A nanobody against an acyl carrier protein

The target is an acyl carrier protein from Planctomycetota, one of a family of small proteins that carry growing acyl chains between enzymes.

Target sequence: MEDNVSIKQRIRGYIKDNVLLGDGDIPDEDTSFTETGILDSTGFLGLITFVETEFGIEISDDELDPENLETLSKISAFIQRKLEEKETTRKAS

Starting nanobody: QVQLVESGGGLVQAGGSLRLSCAASGFKLWLGEVHWYRQAPGKEREWVAAIEFFSGETHYADSVKGRFTISRDNAKNTVYLQMNSLKPEDTAVYYCNVELETKSGDPEDYWGQGTQVTVSA

The predicted pose of the binder on its target:
Amino acid sequence: MEDNVSIKQRIRGYIKDNVLLGDGDIPDEDTSFTETGILDSTGFLGLITFVETEFGIEISDDELDPENLETLSKISAFIQRKLEEKETTRKAS
Amino acid sequence: QVQLVESGGGLVQAGGSLRLSCAASGFKLWLGEVHWYRQAPGKEREWVAAIEFFSGETHYADSVKGRFTISRDNAKNTVYLQMNSLKPEDTAVYYCNVELETKSGDPEDYWGQGTQVTVSA
Repeated sequence: MEDNVSIKQRIRGYIKDNVLLGDGDIPDEDTSFTETGILDSTGFLGLITFVETEFGIEISDDELDPENLETLSKISAFIQRKLEEKETTRKAS
Repeated sequence: QVQLVESGGGLVQAGGSLRLSCAASGFKLWLGEVHWYRQAPGKEREWVAAIEFFSGETHYADSVKGRFTISRDNAKNTVYLQMNSLKPEDTAVYYCNVELETKSGDPEDYWGQGTQVTVSA
């Protein structure tokens, strides 16, 4: 299982390399992405696609809300919950 | 239930101000583009203003630029239309519309029931 620090660092790497292109600062982990201006909604959906691929999880459209995903801390906690759900479902089958 | 509810309409004298609200329940506006439209009796529905909720980017029809301001409140899941320097020609039913982006790329489209704005001379 990934821990929150490892998850956060992988997402920071994506943002640095694909959004900021090495120019600018990674937002504080508790700052809303809507407040930073580094992403628009299309760019944010790109981040969600990266997360699904990188961590092997599925994020449904009804899970795309700010309580789950608006900050780095929230995304990291959400991913961890999804990975725990995936492991529980796999063990039950 | 998915629902958009407009409020804040009413009767106001020319030159006055009103603030309309569009509140969403049952879904989040976060990845949505929110529009205000208006329709006066006997006329076609007219686009007024838009905001992309995520970024806060705004656009306005020429007829309202400088008088109307669209804004958002992420915590309240609500969009506002501040209408200043109102004119009798602003009299209409005002409708809120949301286009949500989805991962599939096919946006979902929702409409409110409208709120009446009447501007007297």

The site on the target combines hydrophobic residues, including F44, L45, L64 and P66, with the polar T34, S41 and T42 and the acidic D40, E52, D61 and D65. Numbering runs sequentially along each chain and follows no antibody scheme. However plausible they seem, the structures and binding effects described here are predictions, not measurements. Each variant is made from the current lead, initially the starting nanobody.

The first variant combines E52->L and F54->R in CDR2. The binder's E52 hydrogen-bonds to target S41, while F54 lies against target T34, L39, D40, S41 and F44. Predicted affinity is about the same, and the edits are not kept. L52 makes no lasting contact, but R54 hydrogen-bonds to T34, S41 and the backbone of L39. These new bonds may offset what is given up.

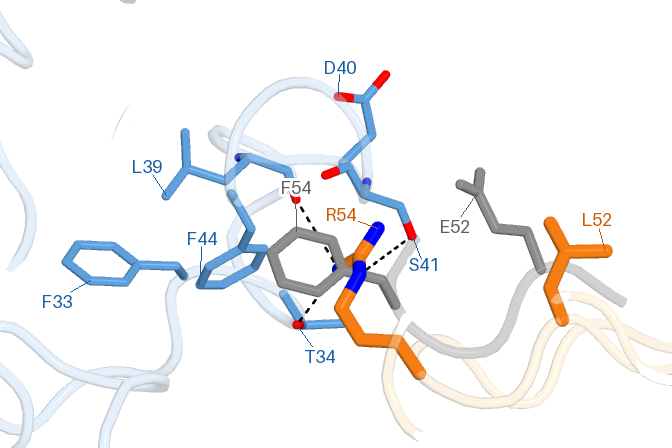
E52->L and F54->R near target T34, L39, S41 and F44, with old side chains in gray, new ones in orange and target residues in blue. These views use one predicted model apiece and draw its polar contacts as dashes; the text follows the consensus of the predictions, so the two can differ.

W30->I replaces a CDR1 tryptophan that touches target T34, F44, L64, D65, P66, L69 and E70. The edit is computed to be unfavorable and is dropped. The variant has no reliable modelled pose, so its contacts are unknown, but isoleucine is probably too small to span the surface covered by the indole ring.

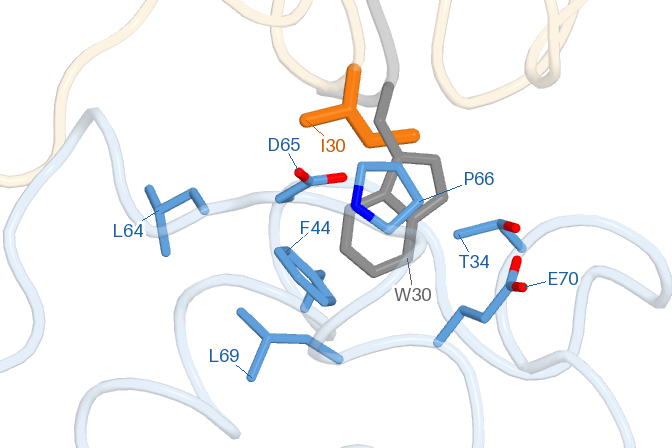
W30->I beside target F44, L64, P66 and L69.

Nearby, K28->F changes a lysine that rests against target D65. This variant is expected to be a stronger binder and becomes the current lead. F28 touches both D65 and P66, and the binder's W30 gains a hydrogen bond to the backbone of target L64. Aromatic rings pack well against proline, and this one may also help to position the tryptophan.

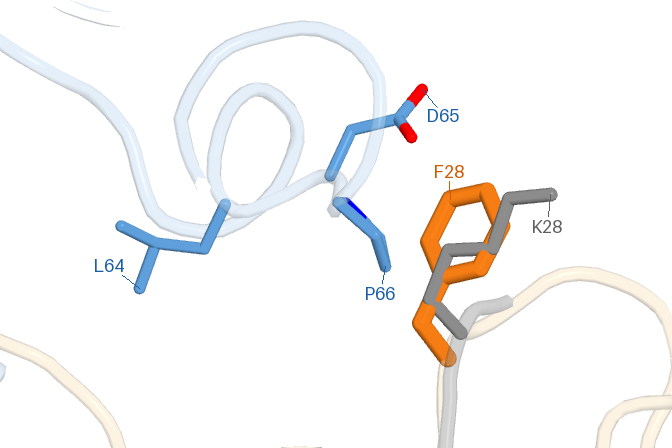
K28->F beside target L64, D65 and P66.

The next variant pairs F53->V in CDR2 with E101->L in CDR3. F53 has no persistent target contact, while E101 in the current lead hydrogen-bonds to target T42 and touches L45. Predicted affinity is higher, and both edits are carried forward. V53 still does not engage the target, L101 lies against S41 and L45, and binder W30 picks up contact with target T34. Leucine plausibly suits L45 better than a carboxylate does, though neither edit is tested alone.

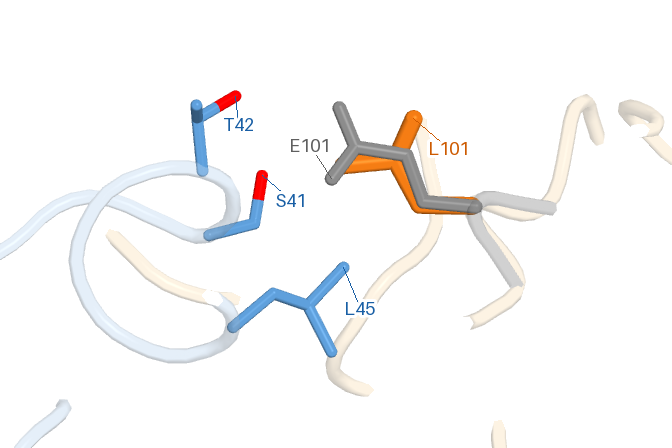
E101->L beside target S41, T42 and L45.

E33->T and S55->Q alter a binder glutamate with no regular target partner and a serine that only grazes target T34. The variant is superior by the score and becomes the current lead. Q55 reaches target L39 and D40 and hydrogen-bonds to the L39 backbone, while T33 remains without a partner. Some contacts disappear, including hydrogen bonds from binder E52 and R72. The gain could reflect glutamine's reach, the removal of negative charge from a binder facing an acidic protein, or both.

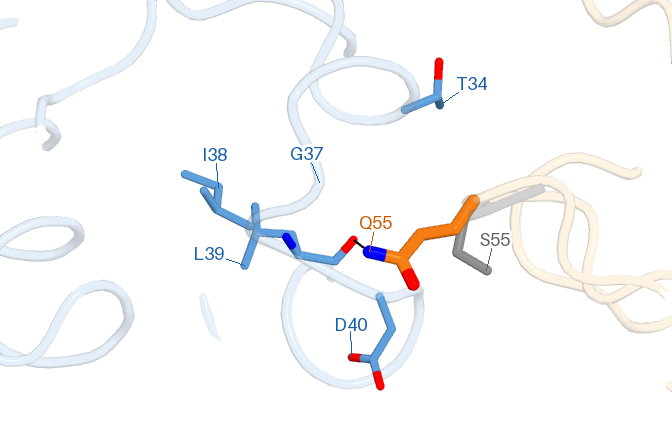
S55->Q near target T34, L39 and D40.

F54->Y comes together with K103->R. F54 covers target F33, T34, L39, D40, S41 and F44. K103 lies along target I48, forms a salt bridge with target E52, and hydrogen-bonds to the I59 backbone and, through its own backbone, to D61. Predicted affinity is far lower, so the lead stands. R103 forms salt bridges with target E52 and D61 but lacks the backbone bond to D61. Y54 loses F33, and the neighboring Q55 loses its hold on L39. Even similar side chains may fit poorly here, and an added salt bridge does not guarantee a gain.

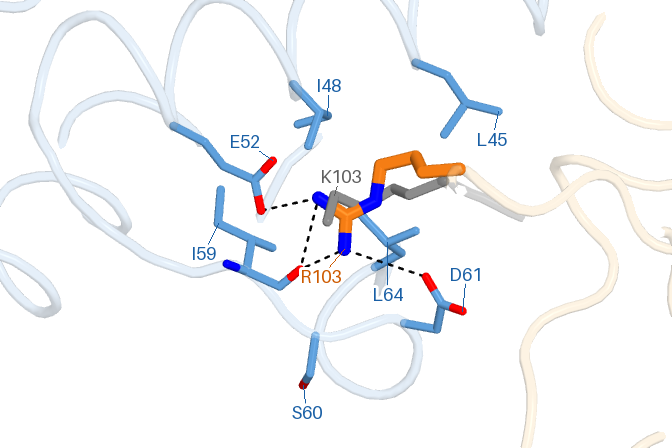
K103->R among target I48, E52, I59 and D61.

L31->E and L101->Y replace leucines that both touch target S41 and L45. L31 also meets F44 and L64, and L101 meets T42. The pair is computed to be highly unfavorable and is discarded. No dependable pose emerges to explain this. Burying a charge at position 31 among hydrophobic residues is a likely cost, and the bulk of tyrosine may add to it.

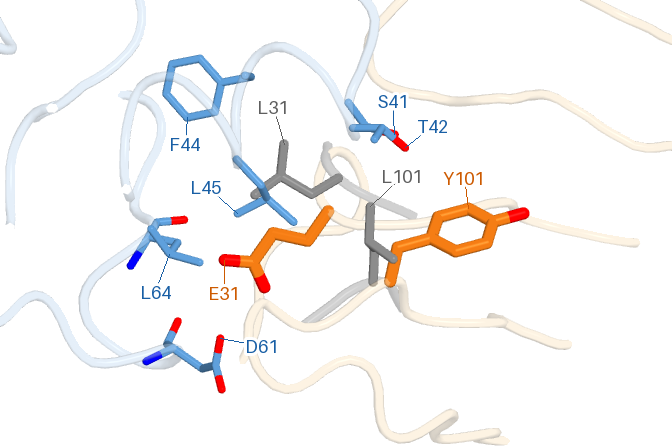
L31->E and L101->Y, laid onto the earlier design's pose, near target S41, F44, L45 and L64.

Another variant carries F28->I and Q55->G. In the lead, F28 rests on target L64, D65 and P66, and Q55 holds L39 and D40. This design is expected to be a much weaker binder and is set aside. I28 touches D62 and D65 but misses P66, and G55 only brushes T34. Binder W30 trades its hydrogen bond to L64 for simple packing. Losses in both loops probably contribute.

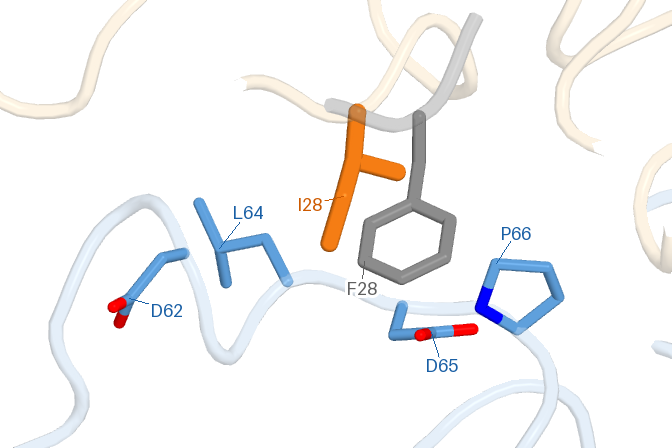
F28->I beside target D62, L64, D65 and P66.

F54->I and Q55->E change adjacent CDR2 residues, the ring that reaches target F33 and F44 and the amide that bonds to the L39 backbone. The result is far inferior by the score, and neither edit is kept. I54 retains T34, D40 and S41 but loses F33, L39 and F44. E55 bonds to the S41 backbone, yet places its charge close to D40. Lost hydrophobic packing and charge repulsion are both plausible causes.

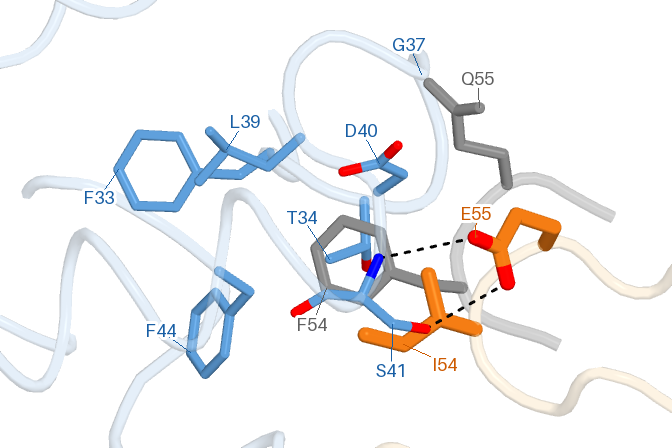
F54->I and Q55->E near target F33, L39, D40, S41 and F44.

F28->S, made alone, replaces the ring lying on target L64, D65 and P66. Predicted affinity is lower, and F28 stays. Serine touches only D65, and binder W30 again loses its bond to the L64 backbone. This supports the idea that F28 both supplies its own packing and steadies the tryptophan.

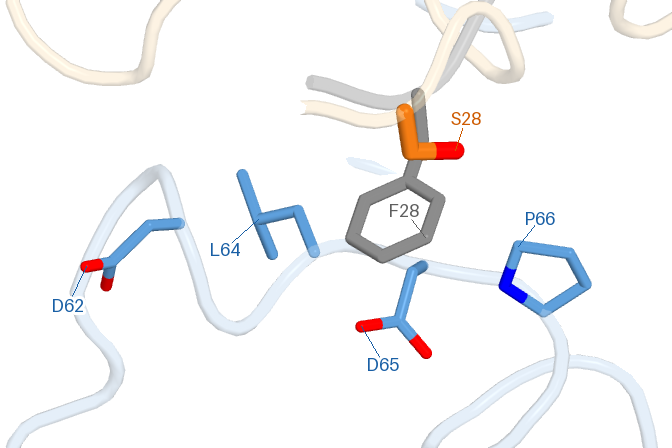
F28->S beside target L64, D65 and P66.

F28->G edits the same ring, now together with T102->Y at a CDR3 threonine that touches target D61. The combination is computed to be very unfavorable and is not adopted. G28 has no stable contact, while Y102 still touches just D61. Elsewhere in the binder, W30 loses its bond to L64 and F54 loses target F33. The missing ring is a likely cause, although a cost from tyrosine cannot be excluded.

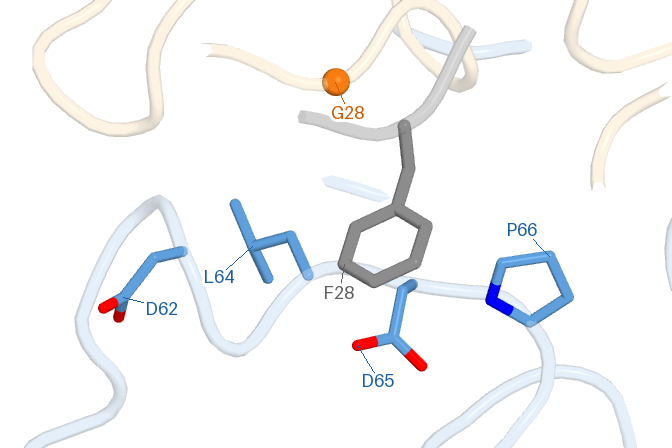
F28->G near target L64, D65 and P66.

T102->R puts a positive charge in place of the threonine that rests on target D61. Predicted affinity is essentially unchanged, and the lead keeps T102. Arginine does form a salt bridge with D61, but the cost of shedding water and ordering a long side chain may cancel the benefit.

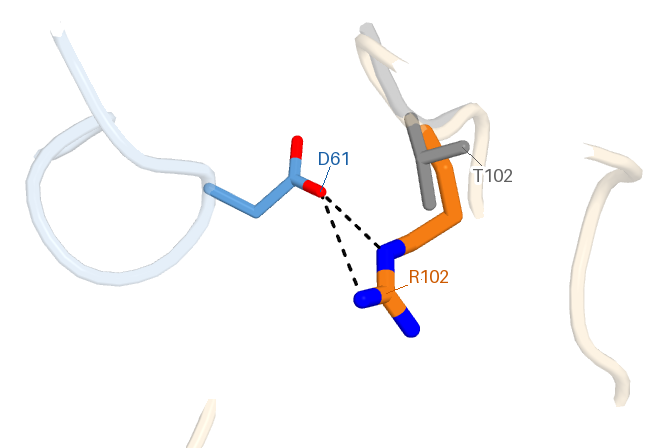
T102->R beside target D61.

W30->Y and L101->Y introduce tyrosines in CDR1 and CDR3. W30 spans target T34, F44, D65, P66, L69 and E70 and bonds to the L64 backbone, while L101 touches S41, T42 and L45. The variant is expected to be a far weaker binder and is dropped. Y30 keeps the hydrogen bond but packs against only F44, L64 and P66. Y101 touches only T42, and binder L31 loses S41. Preserving the bond apparently cannot make up for reduced packing at the edited sites.

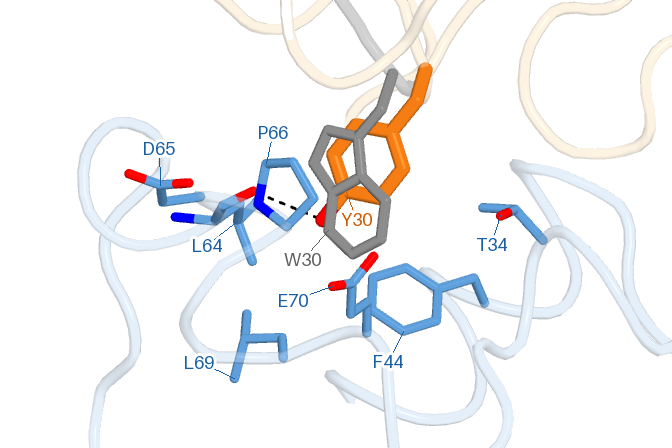
W30->Y among target F44, L64, P66 and L69.

L31->F enlarges the leucine that meets target S41, F44, L45 and L64, and Q55->T shortens the residue bonded to the L39 backbone. By the score this variant is much inferior, and the lead is retained. F31 keeps the hydrophobic partners but loses S41, and T55 touches D40 without reaching L39. The lost hydrogen bond may be responsible, as may an awkward fit of the ring.

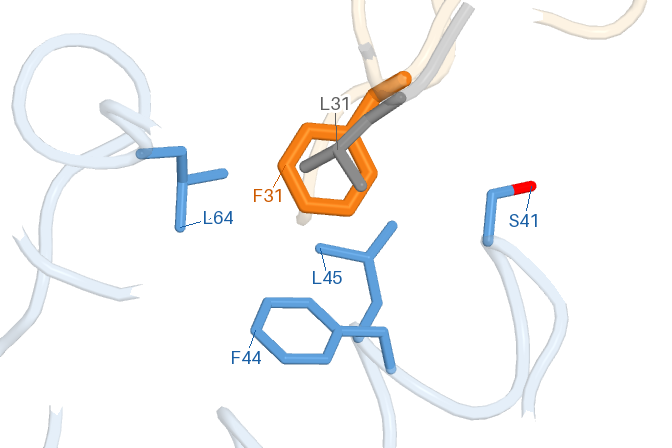
L31->F beside target S41, F44, L45 and L64.

W30->V and K103->Y replace the tryptophan lying across target F44 and P66 and the lysine paired with target E52. Predicted affinity is much lower, and both edits are rejected. The variant cannot be placed on the target with confidence. Presumably valine covers too little surface, and tyrosine cannot supply the lysine's charge.

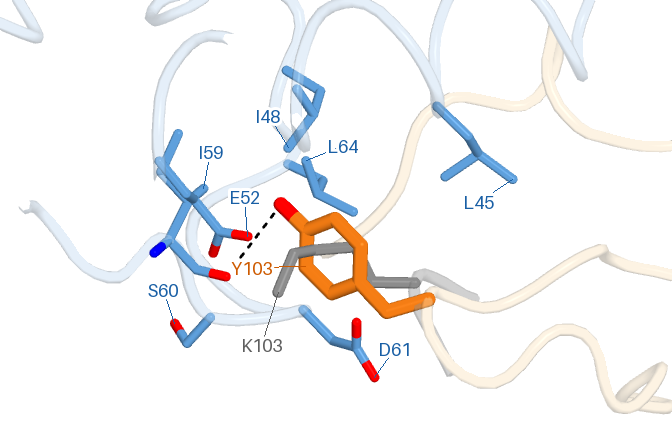
K103->Y near target I48, E52, I59 and D61.

W30->L is combined with Q55->G, changing the residues that hydrogen-bond to the target backbone at L64 and L39, respectively. The pair is computed to be unfavorable and is not carried forward. L30 touches only P66, G55 makes glancing contact with T34, and binder L31 loses L64. A new contact between binder N74 and target P66 seems too little to replace the lost bonds and packing.

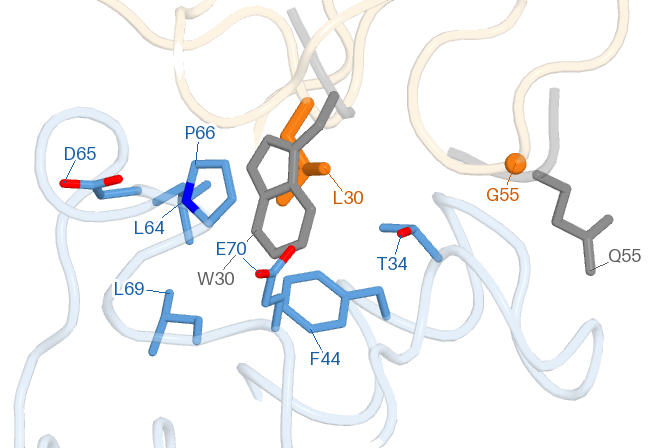
W30->L and Q55->G with target T34, F44, L64 and P66.

Q55->W and T102->Y place aromatic rings where glutamine meets target L39 and D40 and threonine meets D61. This variant is expected to be a much weaker binder, and the lead is unchanged. W55 retains the glutamine's partners, including the backbone bond, and Y102 still touches D61, but binder K103 loses its backbone bond to D61. That loss may matter, though the contacts do not fully explain so large a drop.

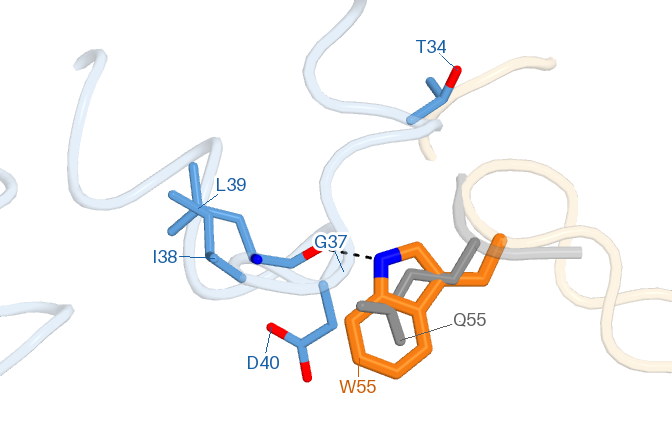
Q55->W near target T34, L39 and D40.

The best design overall carries K28->F, E33->T, F53->V, S55->Q and E101->L. Its predicted affinity is far higher than that of the starting nanobody, and its interface is modelled with confidence.

Final sequence: QVQLVESGGGLVQAGGSLRLSCAASGFFLWLGTVHWYRQAPGKEREWVAAIEVFQGETHYADSVKGRFTISRDNAKNTVYLQMNSLKPEDTAVYYCNVELLTKSGDPEDYWGQGTQVTVSA

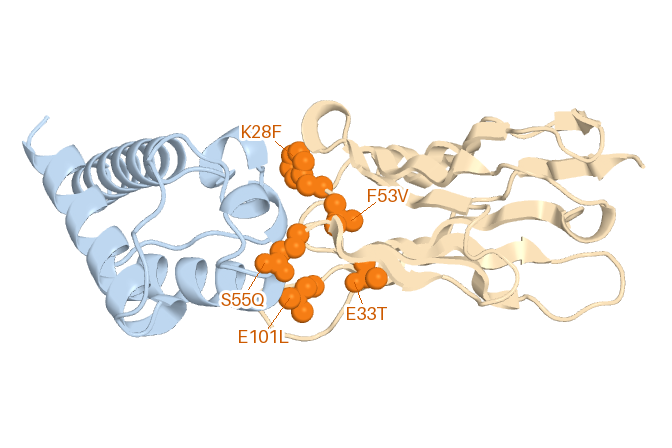
The whole final complex, with the target in pale blue, the binder in pale orange and side chains that differ from the start as orange spheres.

Against this target, the predictions favor a hydrophobic CDR1. It has phenylalanine at 28 against target P66, tryptophan at 30 reaching across F44, P66 and L69 and bonding to the L64 backbone, and leucine at 31 against F44 and L45. In CDR2 they favor phenylalanine at 54, reaching target F33 and F44, and glutamine at 55, bonding to the L39 backbone. In CDR3 they favor leucine at 101 beside target L45 and lysine at 103, which joins a salt bridge to target E52 with backbone hydrogen bonds. The preferences at 28 and 30 rest on single edits, whereas the others come from paired edits and are less certain.

The computed results argue against smaller side chains at binder positions 28 and 30. More tentatively, they argue against acids at 31 or 55, shortening 55, and new aromatic bulk at 31, 55 or 101 through 103. Although the site is acidic, variants with arginine at 54, 102 or 103 bring no predicted gain, so close packing and well-placed hydrogen bonds to the target backbone appear to count for more than additional salt bridges.